Student: The target is a TnsA endonuclease N-terminal domain-containing protein from Eubacteriales: MEKANLKAREYRFFSQKNQKMICLHSEQALAYARYLEDRLWVAAYEACVPLELTDQIDPWGIRPLYFKTAWVSDFHLVYTDGKQAVRELVRLEDLKKQAIIERLELSRRYWMGVAFSHPVEWKVEVVDYKKSL

The starting minibinder is: SEEEIKKKIKETIEKLLKEGKKLSKKLEDPEAVDEETIEKTEELMKKMSDFVNNTLDNYPNLDATLRGLLFRLDIWVSKLENMLEEIEQ

A model of the two together, with the target as the first chain:
Amino acid sequence: MEKANLKAREYRFFSQKNQKMICLHSEQALAYARYLEDRLWVAAYEACVPLELTDQIDPWGIRPLYFKTAWVSDFHLVYTDGKQAVRELVRLEDLKKQAIIERLELSRRYWMGVAFSHPVEWKVEVVDYKKSL
Amino acid sequence: SEEEIKKKIKETIEKLLKEGKKLSKKLEDPEAVDEETIEKTEELMKKMSDFVNNTLDNYPNLDATLRGLLFRLDIWVSKLENMLEEIEQ
């Protein structure tokens, strides 16, 4: 989960599932997009999905500035059965950092609230970007 | 009390992680995996996911250490799911 409009390195590749060029902002996101291309149960996906925060999100335990920050979620997936999912990428070491934990919880509260009329699965993923062999 | 709740949450996480490790070892040998092990793994994955969401919803002010441990259960759910999908091919 990242700030929107963050200046970062751009990684571009052609997505077979989405039939278009995709722009990603980290090696971890690129590795995960390649992983999604190989998953039979994933029909389509979006990267860098903007959050539209509302007053309905419980602010407890999250620093107030985060509700006034423009965020993007890392990935939104559509499965072959039409179910939707959100994935937030982390390094395992980042799960010790308070700021990262609060951002993840904000994303979880947002997507679980948006899922009221349509179920969305939300999970944290660790991307192993060791050399693919 | 808050301390008793935090202790019980931590104990539940540790129990679920132990069960996940035990099942993942059984899943490493696809030829030795039986249907009971697959069913138990699916049940554990639901239990882990439900526990993460219910705990975060019921206790929105948990400290970062406990929240980090809860998010490690999500990582384990994904790991177990991938192992099951490789077996079902």
């Amino acid at each position: 989960m990242e700030k929107a409009n963050l200046k970062a390195r751009e990684y571009r590749f052609f997505s077979q599932k989405n039939q278009k060029m995709i722009c990603l902002h980290s090696e971890q996101a690129l590795a995960y997009a390649r992983y999604l291309e190989d998953r039979l149960w994933v029909a389509a996906y979006e990267a860098c999905v903007p959050l539209e925060l509302t007053d309905q999100i419980d602010p407890w335990g999250i620093r107030p500035l985060y509700f006034k920050t423009a965020w993007v979620s890392d990935f939104h997936l559509v499965y072959t059965d039409g179910k939707q999912a959100v994935r937030e990428l982390v390094r395992l070491e980042d799960l010790k950092k308070q700021a990262i934990i609060e951002r993840l919880e904000l994303s979880r509260r947002y997507w679980m609230g948006v899922a009221f009329s349509h179920p969305v699965e939300w999970k944290v993923e660790v991307v192993d970007y060791k050399k693919s062999l | 009390s808050e301390e008793e709740i935090k202790k019980k949450i931590k104990e539940t996480i540790e129990k679920l992680l132990k069960e996940g490790k035990k099942l993942s070892k059984k899943l490493e040998d696809p030829e030795a995996v039986d249907e009971e092990t697959i069913e138990k793994t699916e049940e554990l994955m639901k239990k882990m996911s439900d526990f993460v969401n219910n705990t975060l919803d019921n206790y929105p002010n948990l400290d970062a250490t406990l929240r980090g441990l809860l998010f490690r259960l999500d990582i384990w759910v994904s790991k177990l799911e991938n192992m099951l999908e490789e077996i079902e091919q």

All structures and binding effects here come from computer modelling of the interface, not from measurement.

What happens to predicted affinity when S78D is introduced into the binder?

Tutor: It falls. The mutation puts a negative charge in the binder's third helix, but neither version has a reliable placement on the target, so contacts cannot explain the drop.

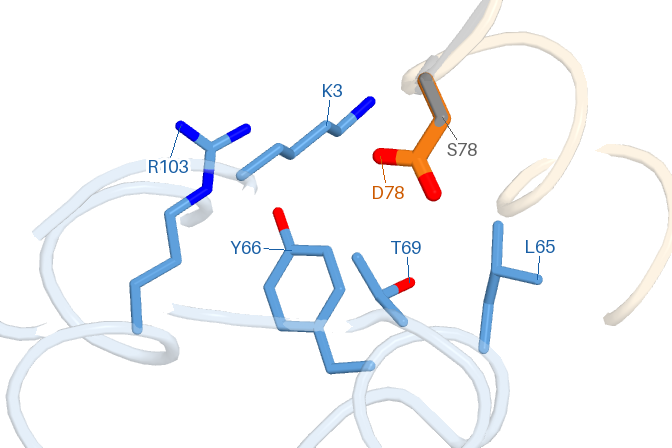
S78D near target K3, L65, Y66, T69 and R103, with the old binder laid onto the new pose, the old side chain gray, the new one orange and target residues blue. Here and below, any dashes link polar atoms that lie close in one sampled model; a bond that most other predictions lack is treated as absent in the text.

Student: How would you rate R67E/E85L for affinity: positive, negative or null?

Tutor: Negative, going by the prediction. The pair reverses one charge in helix 3 and replaces another with a hydrophobic group. The placement is still uncertain, and neither mutation can be singled out.

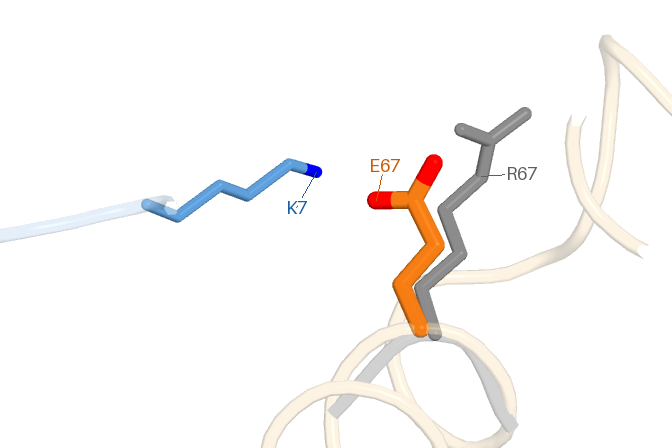
R67E near target K7, with the old binder laid onto the new pose.

Student: Does A64T undermine the starting design?

Tutor: No, it greatly improves predicted binding. The binder now settles into a defined position, with T64, early in helix 3, resting against target Q98 and I101. Threonine adds a methyl and a hydroxyl to alanine, and that bulk may help seat it against the target helix. This becomes the best design so far.

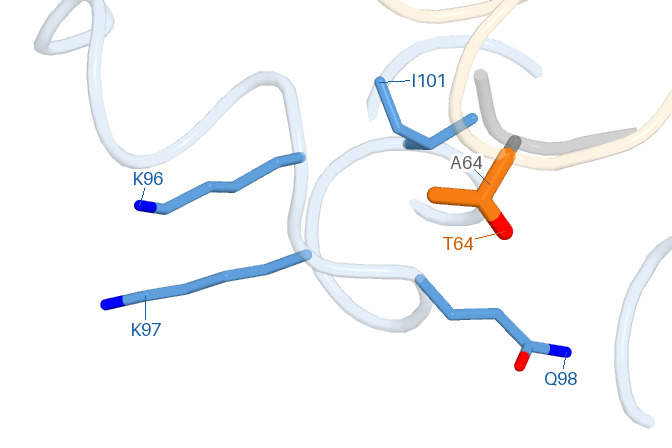
A64T with target K96, K97, Q98 and I101.

Student: Does adding N61F/T64S raise binding?

Tutor: It doesn't; predicted binding drops sharply. In the binder's loop, F61 lies against target W60 as asparagine does, and S64 still meets target Q98 and I101. Elsewhere, binder R67 gains a salt bridge to target E105 but loses its hydrogen bond to the target's G61 backbone. Binder N53 also loses its bond to target R108, and binder F71 leaves target E105. The missing threonine methyl may matter, but this variant cannot separate the mutations.

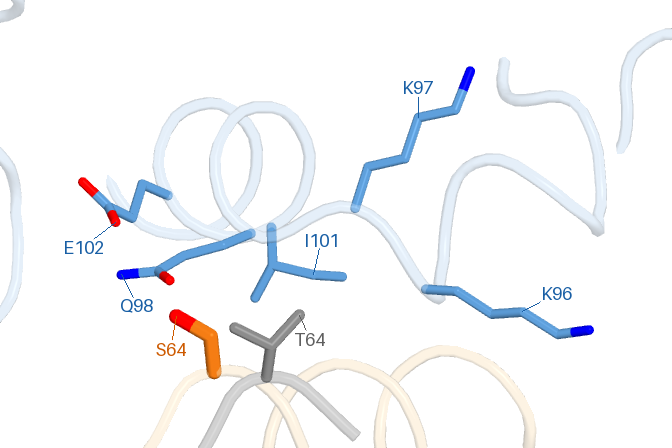
T64S with target K96, K97, Q98, I101 and E102.

Student: What does N61R/V77L do to affinity?

Tutor: It is predicted to fall steeply. Binder R61 stays against target W60 and adds a salt bridge to target D58, but L77 in helix 3 loses valine's contact with target K123. The whole binder shifts: its N53 and D57 let go of target R108, and its R67 comes near that like charge. The new salt bridge apparently cannot make up for the disruption.

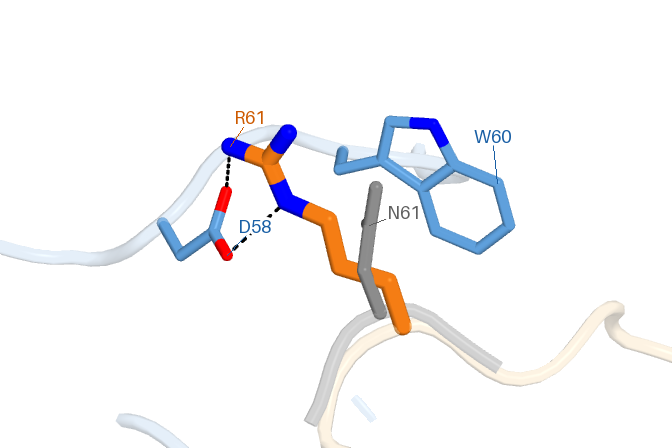
N61R with target D58 and W60, the old binder laid onto the new pose.

Student: Is V77Y alone positive, negative or null?

Tutor: Strongly negative, in the model. Tyrosine still lies against target K123, which even gains polar contacts with binder S49 and D74. However, the links from binder N53, P60 and R67 to target R108, W60 and G61, respectively, disappear. Together with the leucine variant, this suggests that extra bulk at 77 disturbs the fit farther away.

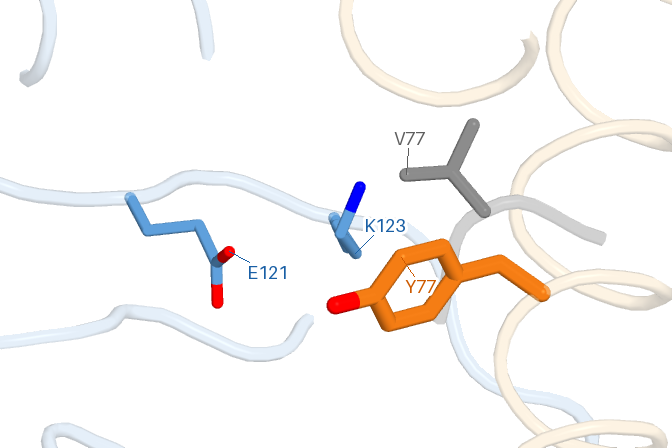
V77Y with target E121 and K123.

Student: Does D57S/F71Y undermine what the best design so far does well?

Tutor: Yes, predicted binding is far weaker, and the binder has no dependable placement. D57 in its second helix had formed a salt bridge with target R108, while F71 in helix 3 nestled among target L95, I101, L104, E105, W122 and V124. Serine removes the charge, and tyrosine brings a hydroxyl to a mostly hydrophobic pocket. Either could be costly.

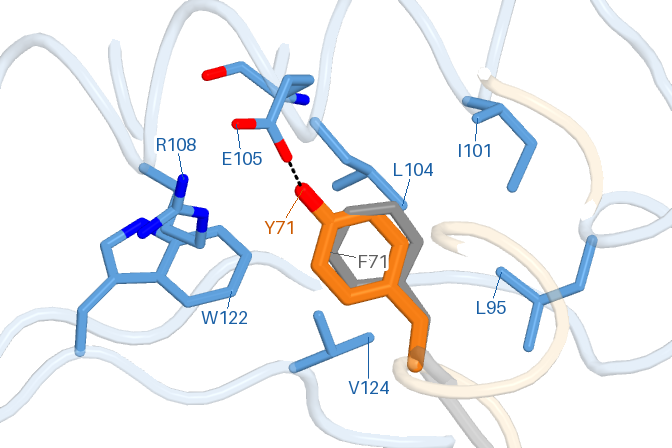
F71Y with target L95, I101, L104, E105, R108, W122 and V124.

Student: Does N53I/E86I raise binding?

Tutor: No, the model has it much lower, again with an uncertain placement. Isoleucine cannot replace the hydrogen bond from binder N53, in helix 2, to target R108. Binder E86, late in helix 3, had only grazed target W41. That makes the lost bond a plausible cause, though it is not isolated.

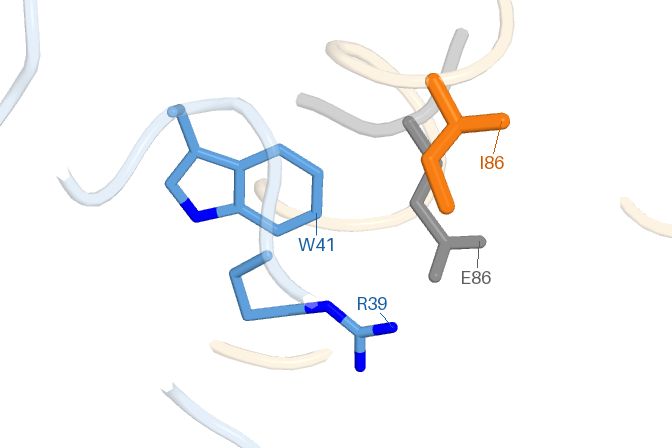
E86I with target R39 and W41.

Student: What happens to affinity with N82D/E85H?

Tutor: Predicted affinity rises greatly. Binder D82 keeps asparagine's hydrogen bond to target Y35, and adds contact with target W41 and a salt bridge to target R87, despite the like charge of target E125 nearby. Binder H85 lies against both W41 and Y79 of the target, where glutamate reached only W41. Binder E81 and E86 also gain hydrogen bonds to target Y79 and W41, respectively. An acid beside arginine and a ring among aromatics both make chemical sense, so the credit goes to the pair. Both join A64T in the best design so far.

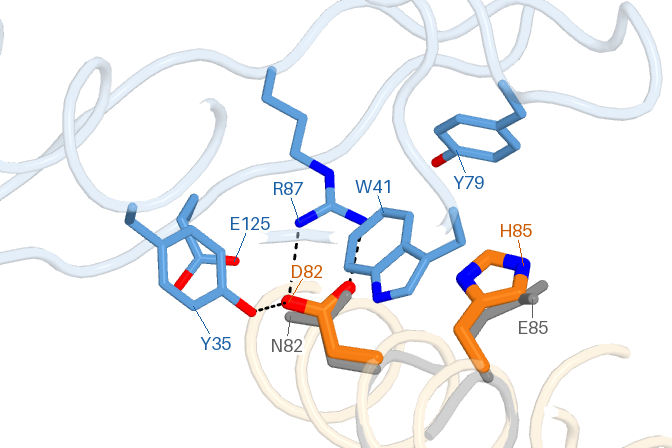
N82D/E85H with target Y35, W41, Y79, R87 and E125.

Student: How does K21R rate?

Tutor: Null, most likely, as computed. Lysine in the binder's first helix only brushes target L133, and arginine finds no lasting partner. There seems little to lose here, and K21 stays.

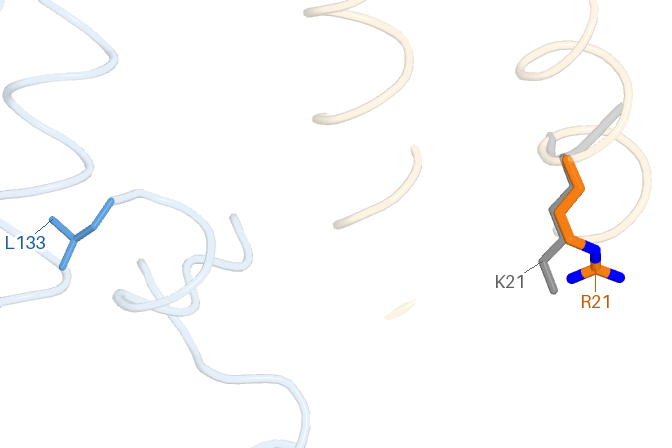
K21R with target L133.

Student: Does H85K undermine the design?

Tutor: No, it keeps pace in the prediction. Lysine still lies against target W41 and Y79, presumably using its long hydrocarbon stem, although binder E81 loses touch with Y79 and binder T64 with target K96. A ring seems optional at 85, but with no gain, histidine remains.

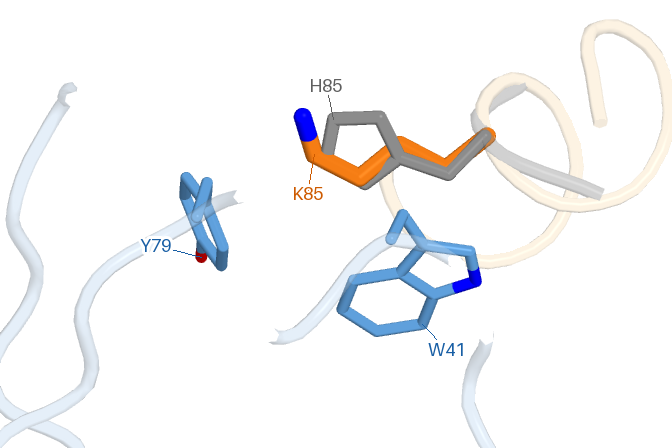
H85K with target W41 and Y79.

Student: Does E81D raise binding?

Tutor: It doesn't; modelled binding is flat. The shorter acid in helix 3 keeps the salt bridges to target R87 and K123, and remains near the like charge of target E121. Both it and binder H85 lose contact with target Y79, so the salt bridges may be what counts here. E81 is retained.

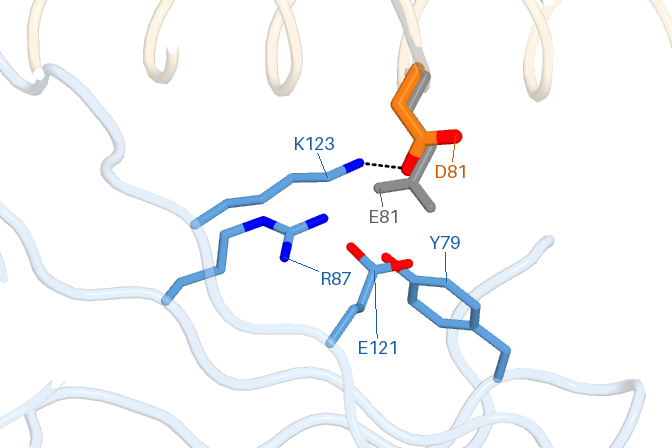
E81D with target Y79, R87, E121 and K123.

Student: What does Q89R do to affinity?

Tutor: Predicted affinity holds steady. Glutamine at the binder's very end rests on target L40 and W41, while arginine makes no persistent contact. Those terminal contacts appear dispensable, and the mutation is not kept.

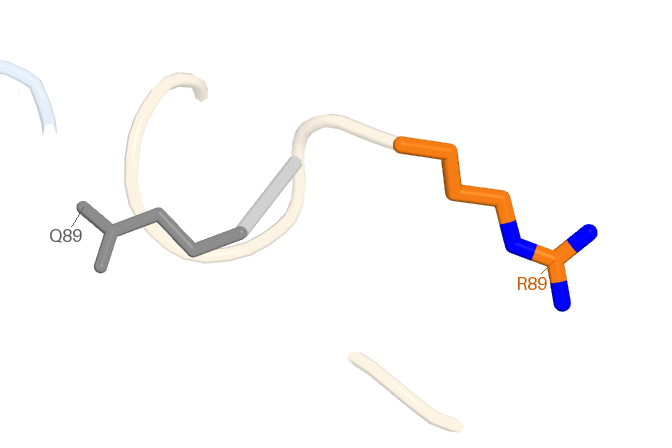
Q89R, with the old binder laid onto the new pose and no target residue close enough to draw.

Student: Is I75G positive, negative or null?

Tutor: Positive, by the prediction. Isoleucine in helix 3 presses against target V124, V126 and L133, whereas glycine only skims V124, V126 and Y129. Around it, binder R72 gains a backbone hydrogen bond with target Y129, binder W76 settles against that tyrosine, and binder D82 forms a salt bridge with target K130. Binder T64 gives up contact with target K96 and I101. Glycine usually destabilizes a helix, but removing the side chain may let target Y129 and K130 approach. I75G joins the best design so far.

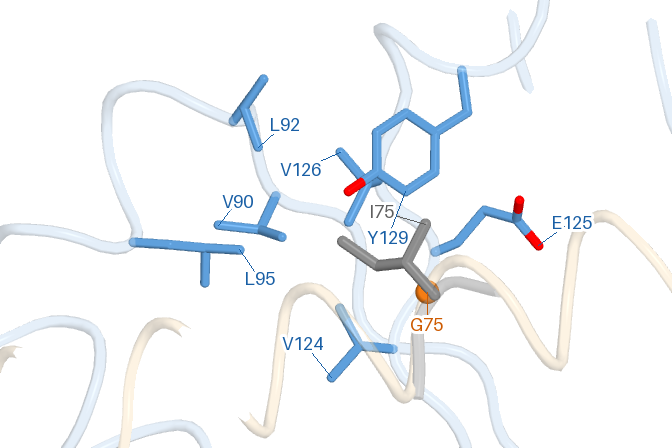
I75G with target V90, L92, L95, V124, E125, V126 and Y129.

Student: Does P60S undermine that design?

Tutor: No, predicted binding is about level. Serine in the binder's loop keeps proline's contact with target W60 and adds a hydrogen bond to it. That bond may merely replace one to water. Proline stays.

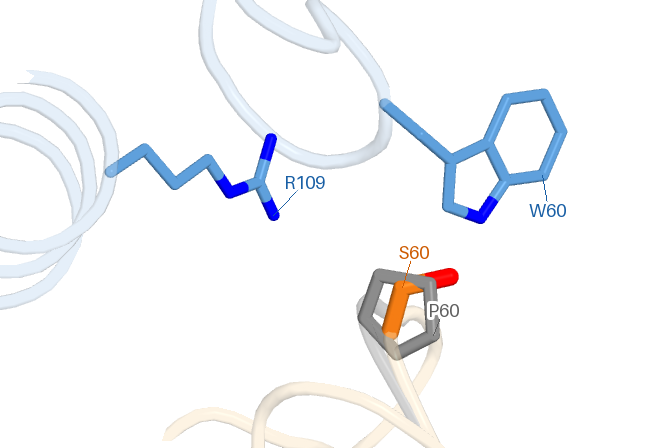
P60S with target W60 and R109.

Student: Does D82E raise binding?

Tutor: No, computed binding hardly moves. The longer acid keeps the salt bridge to target K130 and the contact with target W41, but loses the hydrogen bond to target Y35. Nearby, binder E81 regains its bond to target Y79, while binder H85 loses one to W41. The charge may matter more than the length, and D82 remains.

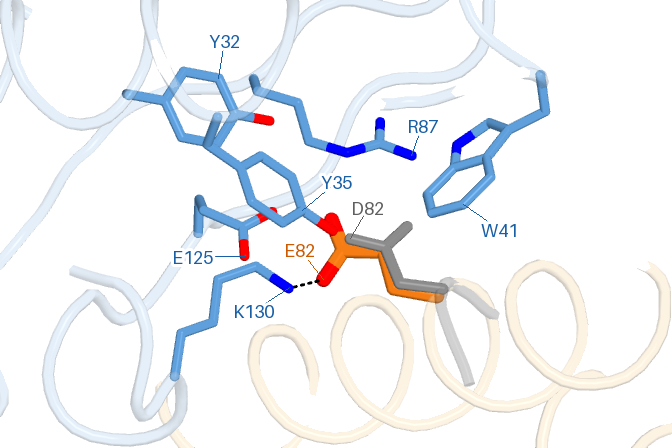
D82E with target Y32, Y35, W41, R87, E125 and K130.

Student: What happens if E81D is introduced now, with G75 in place?

Tutor: Predicted affinity falls sharply. Glutamate bridges to target R87 and K123, but with aspartate the binder has no trustworthy placement. The same mutation is neutral alongside I75, so its effect seems to depend on the background. Perhaps the adjusted fit needs glutamate's reach, though the contacts cannot confirm that.

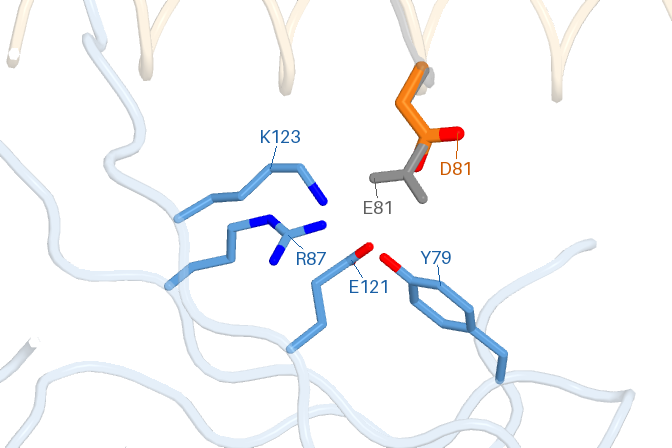
E81D with target Y79, R87, E121 and K123, the variant laid onto the earlier design's pose.

Student: How would you rate N61Y?

Tutor: Most likely null, in the model. Tyrosine keeps the contact with target W60 but loses the hydrogen bond asparagine makes to it in this design. Farther off, binder E86 gains a hydrogen bond to target W41 as binder H85 loses one. An aromatic ring is tolerated at 61, which hints that T64S hurt the earlier N61F/T64S variant, although the ring and background differ. N61 stays.

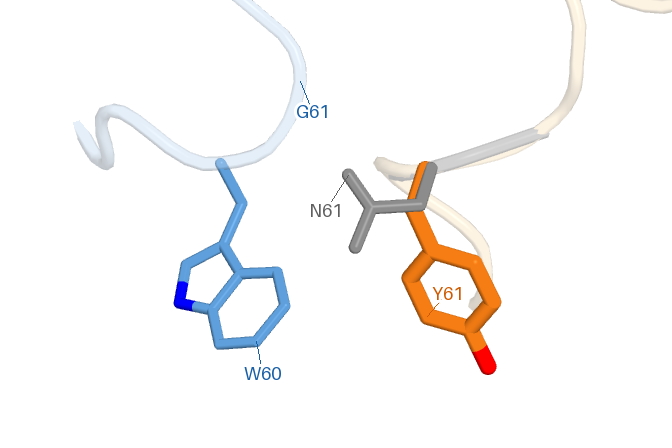
N61Y with target W60 and G61.

Student: Which design is best overall?

Tutor: The one carrying A64T/I75G/N82D/E85H, with far better predicted binding than the start and a well-defined modelled interface. Its sequence is: SEEEIKKKIKETIEKLLKEGKKLSKKLEDPEAVDEETIEKTEELMKKMSDFVNNTLDNYPNLDTTLRGLLFRLDGWVSKLEDMLHEIEQ

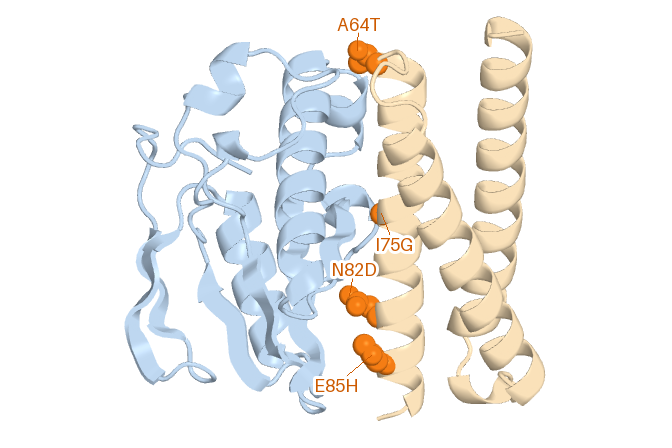
The final complex, with the target pale blue, the binder pale orange and side chains that differ from the start as orange spheres.

Student: What does this target want from a binder?

Tutor: The predictions favor an interface carried mainly by helix 3. Binder F71 fills the hydrophobic pocket around target L95, I101, L104, W122 and V124, while binder D74 and S78 hydrogen-bond to the V124 backbone. Threonine suits binder position 64, beside target Q98. Compact valine suits 77, against target K123, and glycine at 75 seems to leave room for target Y129.

Toward the helix's end, they favor glutamate at 81 for target R87 and K123, an acid at 82 for target K130, and histidine or lysine at 85 against target W41 and Y79. From helix 2, polar N53 and acidic D57 hold target R108. Binder positions 21, 60, 61 and 89 tolerate the single mutations tried there.

The predictions argue against enlarging 77, or shortening 81 once G75 is present. They also caution against removing the partners of target R108, adding a hydroxyl at 71 or trimming T64, though that evidence comes only from paired mutations.